# Reading a minibinder's interface with a Vibrionales phosphodiesterase

The surface we are going to look at is made largely of loops, beside a pocket lined by strands. It belongs to a glycerophosphoryl diester phosphodiesterase from Vibrionales, and it mixes aromatic side chains with charged ones. Across it lay an 86-residue minibinder, which met the target mostly through its third helix and the tail that followed.

Here is the target: MITGHRGAASLAPENTLVSIEQAAKAGAKWIEIDTQLSADGTPMVFHDKTVNRCTNGTGNIADLDLTALKALDAGSWFGSEFAGTTIPTLSEALDKCLELDVTLNLEIKIYDDKAIQPLVEKVAALIEQKQFPTEKLLISSFKKEALSLCQQMMPEVKRGFICEVWNDFSLESLKSLDLYSIHIDHRILDEKTAKAIKASGAVLKIWTLNDPQLAAKYFNLGVDNIITDVPNQF

And here is the starting binder: MTEEEKRELLKIAKEMRERLLEVAKRVDSLTEEEYERVKKSAQAVIKAMDGLTTPEFTELKKAIQLLLWQFMEQWMVKIDPGYHLH

Co-folded model of the target and the binder:
Amino acid sequence: MITGHRGAASLAPENTLVSIEQAAKAGAKWIEIDTQLSADGTPMVFHDKTVNRCTNGTGNIADLDLTALKALDAGSWFGSEFAGTTIPTLSEALDKCLELDVTLNLEIKIYDDKAIQPLVEKVAALIEQKQFPTEKLLISSFKKEALSLCQQMMPEVKRGFICEVWNDFSLESLKSLDLYSIHIDHRILDEKTAKAIKASGAVLKIWTLNDPQLAAKYFNLGVDNIITDVPNQF
Amino acid sequence: MTEEEKRELLKIAKEMRERLLEVAKRVDSLTEEEYERVKKSAQAVIKAMDGLTTPEFTELKKAIQLLLWQFMEQWMVKIDPGYHLH
Repeated sequence: MITGHRGAASLAPENTLVSIEQAAKAGAKWIEIDTQLSADGTPMVFHDKTVNRCTNGTGNIADLDLTALKALDAGSWFGSEFAGTTIPTLSEALDKCLELDVTLNLEIKIYDDKAIQPLVEKVAALIEQKQFPTEKLLISSFKKEALSLCQQMMPEVKRGFICEVWNDFSLESLKSLDLYSIHIDHRILDEKTAKAIKASGAVLKIWTLNDPQLAAKYFNLGVDNIITDVPNQF
Repeated sequence: MTEEEKRELLKIAKEMRERLLEVAKRVDSLTEEEYERVKKSAQAVIKAMDGLTTPEFTELKKAIQLLLWQFMEQWMVKIDPGYHLH
């Protein structure tokens, strides 16, 4: 199985509705996006701490309210045919995922630990408000505290731990979170680690693999899902 | 656009692709000013190919877009120690 990373980041401006559409068009059944809060507490779909790389604006997304963020051009940096693309709200992205009938891996993106609680609270409220089907949702994070809060507030929603560091104590340290999946950097995944994760019963995902010639290697190691910027090449 | 202008644009686009491949090898040595110049040049070349629908142009535009995107991600890895590729 393939997950389109930030939508289809190689085909369209990352973390936008058009990027989600392009990933689905390429045949991805899973889509991954990042969420964090605007200044006024709106969950937005955006990866970076600042808006500088992916828009015509500057500054921290957490310091800009929804009106200011929606005024930004989030497409021209990638290509002029995307001029006028806006940063989505999470509400808009959830609607798009339902329309396209794709499964969502929603990353809780944290740059300041003080944001964990308000972000998870807002995400939980929105998932409930929309009655978003839990079978179509996985919430993931690098932050164990975020996952613990997701477990308390959304116990029926699958949780995934994202990591780029792994050792023999990692599985035990995660046991209380009742995780559905482990999302590990493919560059540190070896046969021993893959076997241990699979033996625990967790779904094994890798990120970010952009070389489709390596796909068979990782599937043979027991990887269940490849998160990629190039879903059209798999 | 004339056929001569298309031939010149194709040459410029191929040169931009090679330039992006070269700078990707040395991102750590680039200044912010050099990074911005490369980024703006690539964006201008992409824009110049808008509306050209032959496979040669569409494949080259797509290749340059991918390389530019990778170059910008590499720059973020350099300048922001908290930046994750996920």

Every structure and every change in binding here was computed rather than measured, and reflects how a predictive model judged each variant's interface. Each mutation was made in the best binder up to that point, which I'll call the working design, and the mutant was compared with it.

## Y83→I

Let's begin in the binder's tail, where Y83 hydrogen-bonded to the target's R6 and R53 and rested against its H47. The binder was altered by Y83→I, and its predicted grip loosened greatly.

The mutant could not be placed on the target with confidence, so I have no new contacts to describe. Isoleucine has neither a ring nor a hydroxyl, and losing them may have unsettled the tail. Tyrosine stayed.

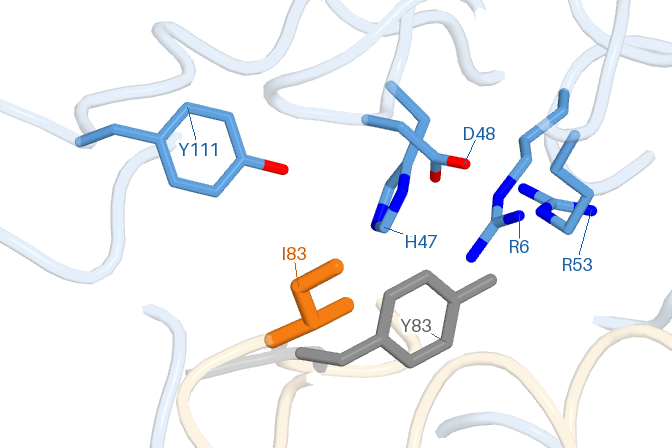
Y83→I, with the old side chain in gray, the new one in orange, and target residues including R6, H47 and R53 in blue. Each close-up shows one of several predicted models, with close polar atoms joined by dashes; the description keeps to bonds found in a majority of the models.

## L9→V

This mutation shortened L9, in the binder's first helix, which had no consistent contact with the target. Its effect on predicted binding was positive, and V9 entered the working design.

Valine made no lasting contact either. Elsewhere, hydrogen bonds disappeared between binder Y83 and target R6, and between the backbone of binder H86 and target H47. The contacts don't explain the gain.

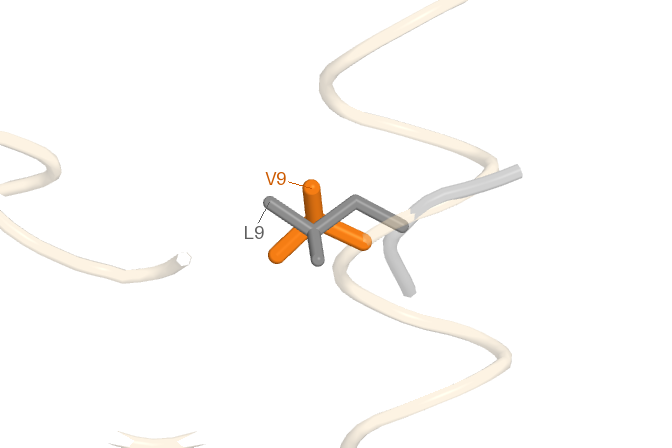
L9→V, with no target residue near enough to draw.

## E73→R

On the binder's third helix, E73 formed a salt bridge with target R6. When arginine was introduced here, modelled binding weakened sharply, and the mutant was dropped.

R73 found a salt bridge of its own, with target D229. But the binder lost Q65's packing against target F78, L66's contact with target S10, and W69's hydrogen bond to target E14. A positive charge beside the target's arginines probably disturbed the seating of the helix.

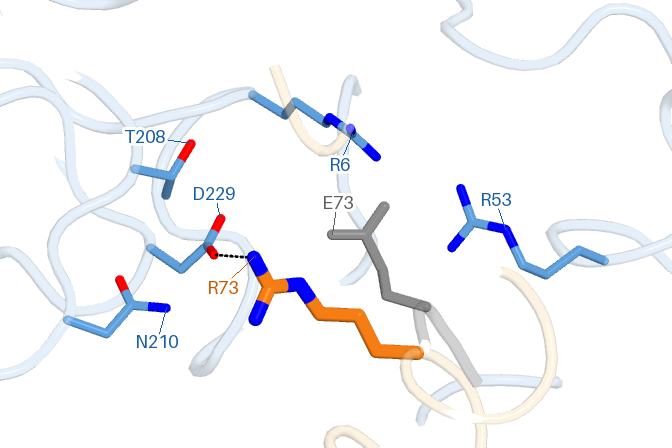
E73→R, shown with target R6, R53 and D229.

## E73→I

The same glutamate, still paired with target R6, was next replaced by uncharged isoleucine. In the prediction, the change seemed to hurt badly, so E73 remained.

I73 only grazed target R53. The same contacts along the helix vanished, although binder Y83 regained its bond to target R6. Since removing the charge and reversing it both proved costly, I infer that the acidic group itself mattered.

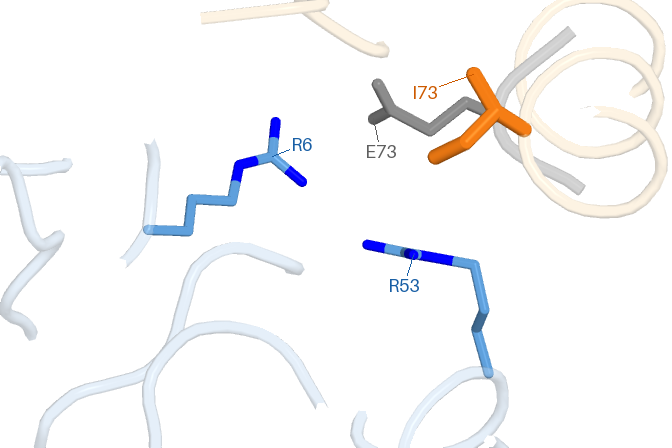
E73→I beside target R6 and R53.

## L85→R

Back in the tail, L85 used its backbone to hydrogen-bond with target H5 and R6. With arginine in its place, the binder's computed hold tightened, and the mutation was carried forward.

R85 kept the backbone bond to target R6, lost the one to H5, and sat near the similarly charged target R187. That hardly sounds favorable. Binder Y83 did recover its bond to target R6, which may have helped, but the cause remained unclear.

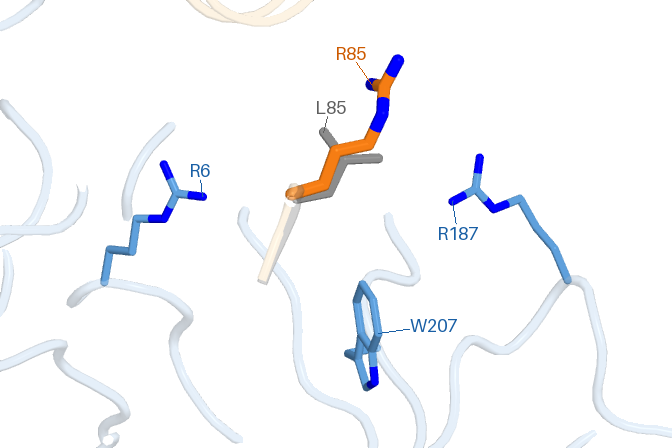
L85→R with target R6, R187 and W207.

## Q65→T

In the third helix, binder Q65 lay against target F78 and hydrogen-bonded to target E81. The effect of threonine here on predicted binding was strongly negative, and glutamine was retained.

T65 still touched F78, but the bond to E81 was gone. Both side chains are polar, so the likely problem was reach. Threonine's branch near the backbone also tends to suit helices poorly.

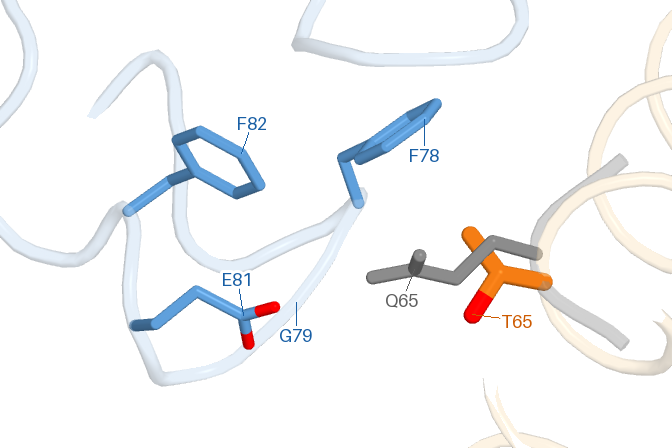
Q65→T alongside target F78, G79, E81 and F82.

## H86→R

The binder's last residue, H86, sat in the pocket among target E32, F142, I162 and W207. It hydrogen-bonded to target E107 and, through its backbone, to target H5. When arginine was introduced, expected binding stayed about the same, and the working design kept histidine.

R86 formed salt bridges with target E32 and E107, along with hydrogen bonds to target N105, S140 and H183, among others. Meanwhile, binder Y83 lost its bond to target R53. Perhaps the cost of burying a charge cancelled what the new partners offered.

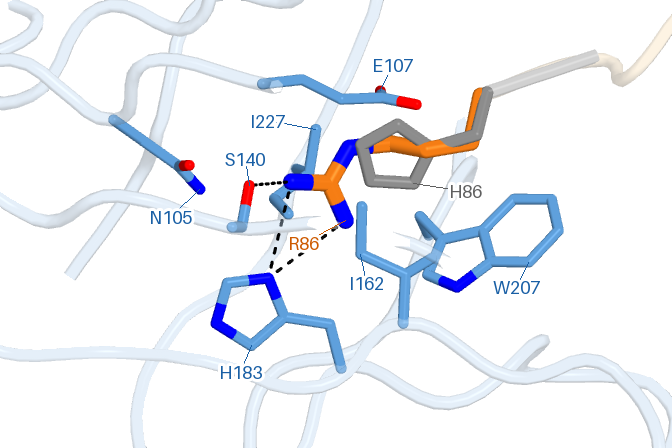
H86→R among target residues including N105, E107, S140 and H183.

## K11→R

Here arginine replaced K11, a first-helix residue with no regular partner on the target. The change seemed to do nothing much to predicted binding and was not kept.

R11 found no partner either, as we might expect when one positive residue replaces another away from the interface.

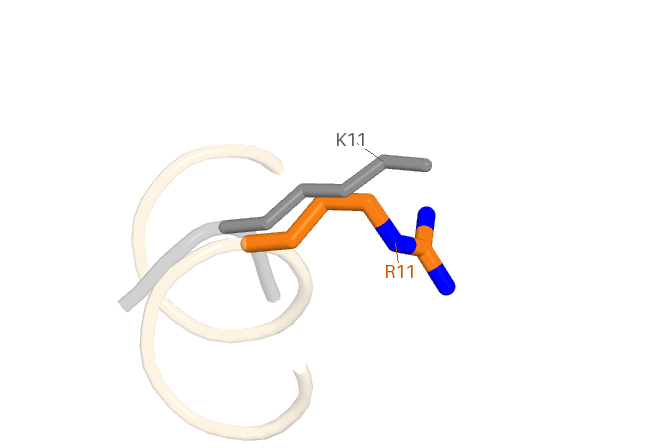
K11→R, with no target residue within drawing range.

## H86→L

We return to binder H86, bonded to target E107 and flanked by the pocket's F142, I162 and W207. The binder was altered by H86→L, and its modelled grip grew firmer. This mutant became the working design.

Leucine gave up the bond to E107 but nestled against target H5, F142, I162 and W207. The backbone of binder R85 gained a bond to target H5, while binder Y83 lost its bond to target R53. A medium-sized, uncharged side chain may simply have fitted these walls more comfortably.

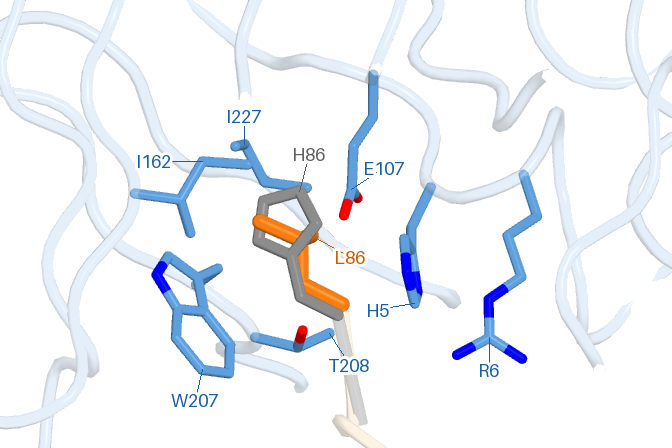
H86→L with target H5, E107, I162 and W207 among the residues drawn.

## Q43→V

From the binder's second helix, Q43 reached over to hydrogen-bond with the backbone of target W77. The computed effect of valine here was heavily negative, so Q43 stayed.

V43 merely brushed target S76 and W77, and binder W69 lost its contact with target F78. The short, branched side chain probably could not span the gap.

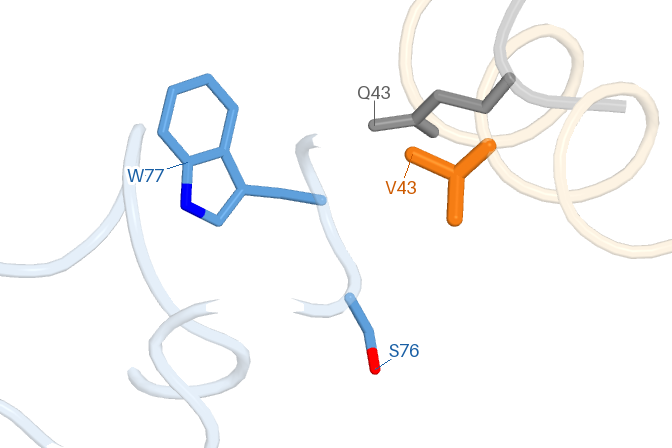
Q43→V next to target S76 and W77.

## L66→F

Binder L66, on the third helix, leaned against target S10 and V230. When phenylalanine was introduced, predicted binding improved, and F66 joined the working design.

The ring kept both contacts and reached target D229 as well. It seems there was room here for a broader side chain to cover more surface.

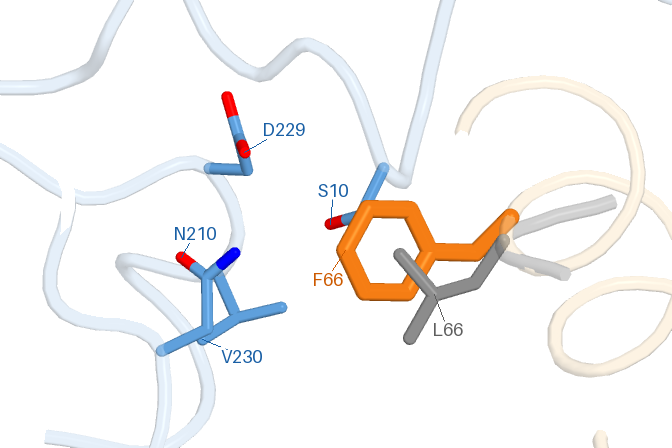
L66→F with target S10, N210, D229 and V230.

## I46→H

Histidine next replaced I46, in the second helix, which only skimmed target F78 and G79. The change appeared to hurt modelled binding a great deal and was discarded.

H46 settled against target G79, binder K47 met target S80, and binder W69 gained contacts with target A9 and S10. But binder Q65 lost its bond to the backbone of target F78, F66 parted from target D229, and W69 lost its bond to target E14. That pattern suggests the binder was nudged into a poorer seat.

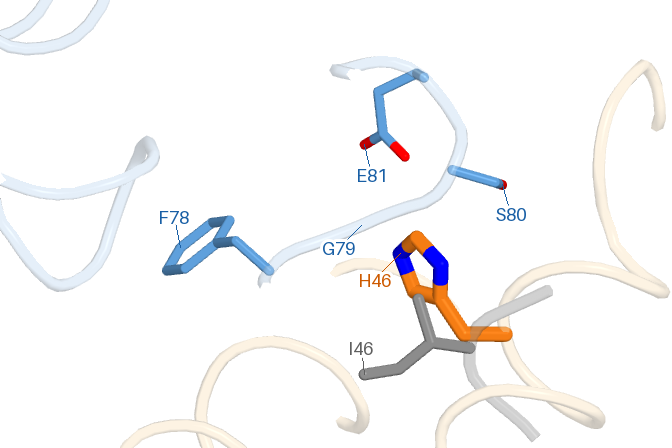
I46→H beside target F78, G79, S80 and E81.

## F66→Y

The binder's F66 now covered target S10, D229 and V230. Changing it to tyrosine added a hydroxyl, and the predicted grip was left about as it was. Phenylalanine remained.

Y66 kept its contacts with target S10 and V230, trading the one with D229 for a hydrogen bond to target N210. The ring that both residues share was probably the useful part.

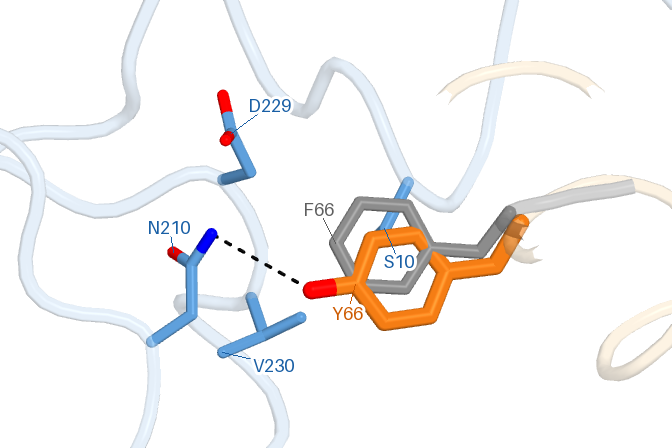
F66→Y among target S10, N210, D229 and V230.

## H84→D

In the tail, H84 touched target F142, hydrogen-bonded to target E164, and made a backbone bond to target H47. The effect of aspartate on computed binding was roughly neutral, and H84 was retained.

D84 preserved the backbone bond and the contact with F142. It lost E164, added a bond to target H47 and a salt bridge with target K109, and came close to the negative charge of target E107. Those gains and costs plausibly balanced.

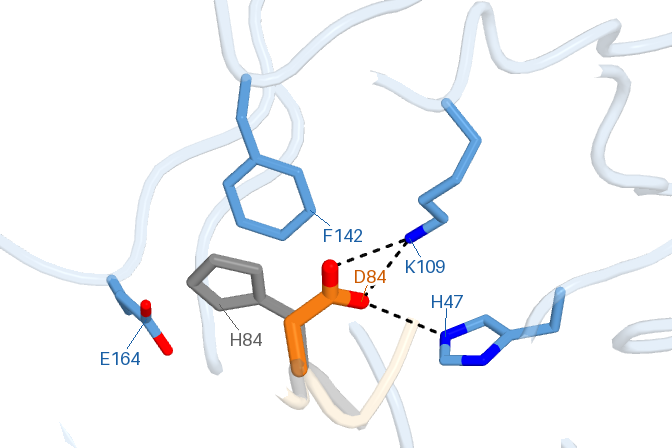
H84→D with target H47, K109, F142 and E164.

## L86→Q

Binder L86 lay among target H5, F142, I162 and W207. When glutamine was introduced, predicted binding hardly moved, so leucine stayed.

Q86 still met F142, I162 and W207, and its backbone bonded to target H5 and H47. Notice that a polar residue matched leucine here. Moderate size, flexibility and lack of charge therefore seem a better explanation for this position than hydrophobicity alone.

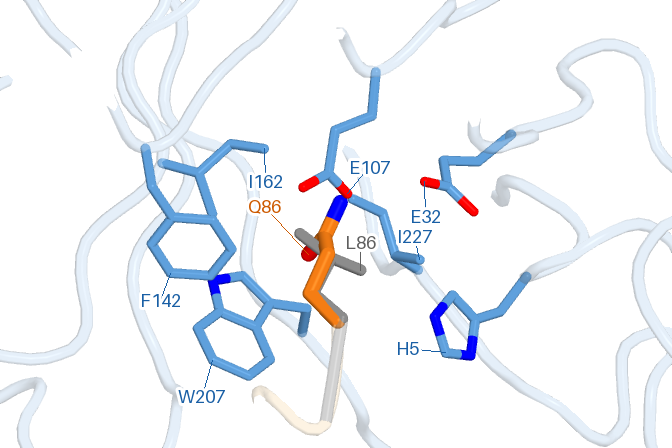
L86→Q with target residues including H5, F142, I162 and W207.

## Q43→M

Methionine then replaced binder Q43, the hydrogen-bond partner of the target's W77 backbone. The change seemed to make little difference to expected binding and was not carried forward.

M43 lay against W77 without that bond. Taken together with valine, this suggests the position needed a long, unbranched side chain, which could engage W77 in either way.

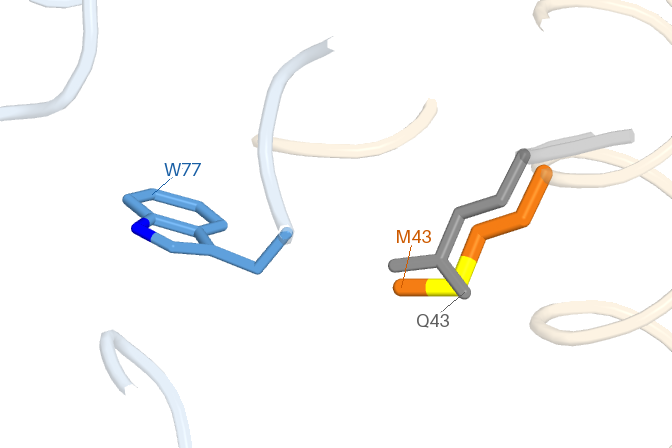
Q43→M beside target W77.

## K62→S

On the third helix, K62 made only glancing contact with target S10. The binder was altered by K62→S, and its modelled hold was essentially unchanged. The working design kept lysine.

S62 lightly brushed target S10 and L11. Apparently neither side chain contributed much.

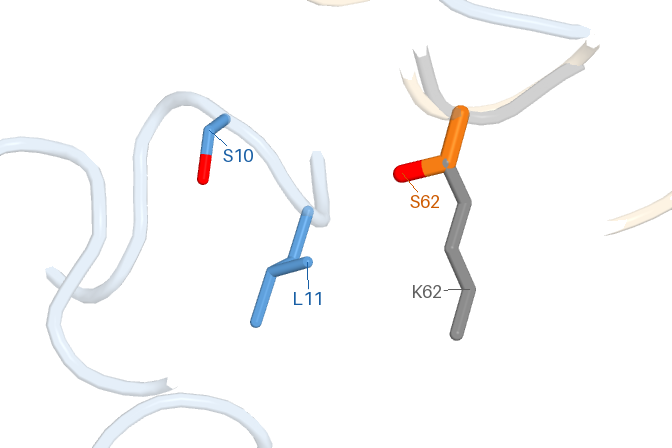
K62→S near target S10 and L11.

## L9→V/L66→F/L85→R/H86→L

The best design overall carried L9→V/L66→F/L85→R/H86→L. It was predicted to bind far better than the starting binder, and its interface was modelled with confidence.

Here is its sequence: MTEEEKREVLKIAKEMRERLLEVAKRVDSLTEEEYERVKKSAQAVIKAMDGLTTPEFTELKKAIQFLLWQFMEQWMVKIDPGYHRL

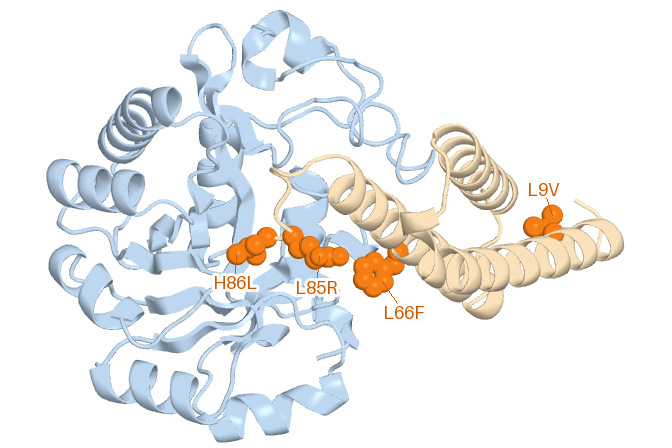
The whole final complex, with the target pale blue, the binder pale orange, and the side chains that differ from the start as orange spheres.

So what did this target want from a binder? The predictions favored glutamate at binder position 73 and tyrosine at 83, both facing target R6, and glutamine at 65, reaching target E81. They favored a long side chain at 43, an aromatic ring at 66, and a medium-sized, uncharged residue at 86 in the pocket. Valine at 9 and arginine at 85 were also preferred, for unclear reasons, while positions 11, 62 and 84 tolerated the substitutions tried. Binder D50, K61, W69, M72 and M76 formed part of the interface but were never varied.

The predictions argued against short, branched side chains at 43, 65 and 83, histidine at 46, and removing or reversing the charge at 73. Across this surface, they often gave little reward for a new contact that came at the expense of established ones.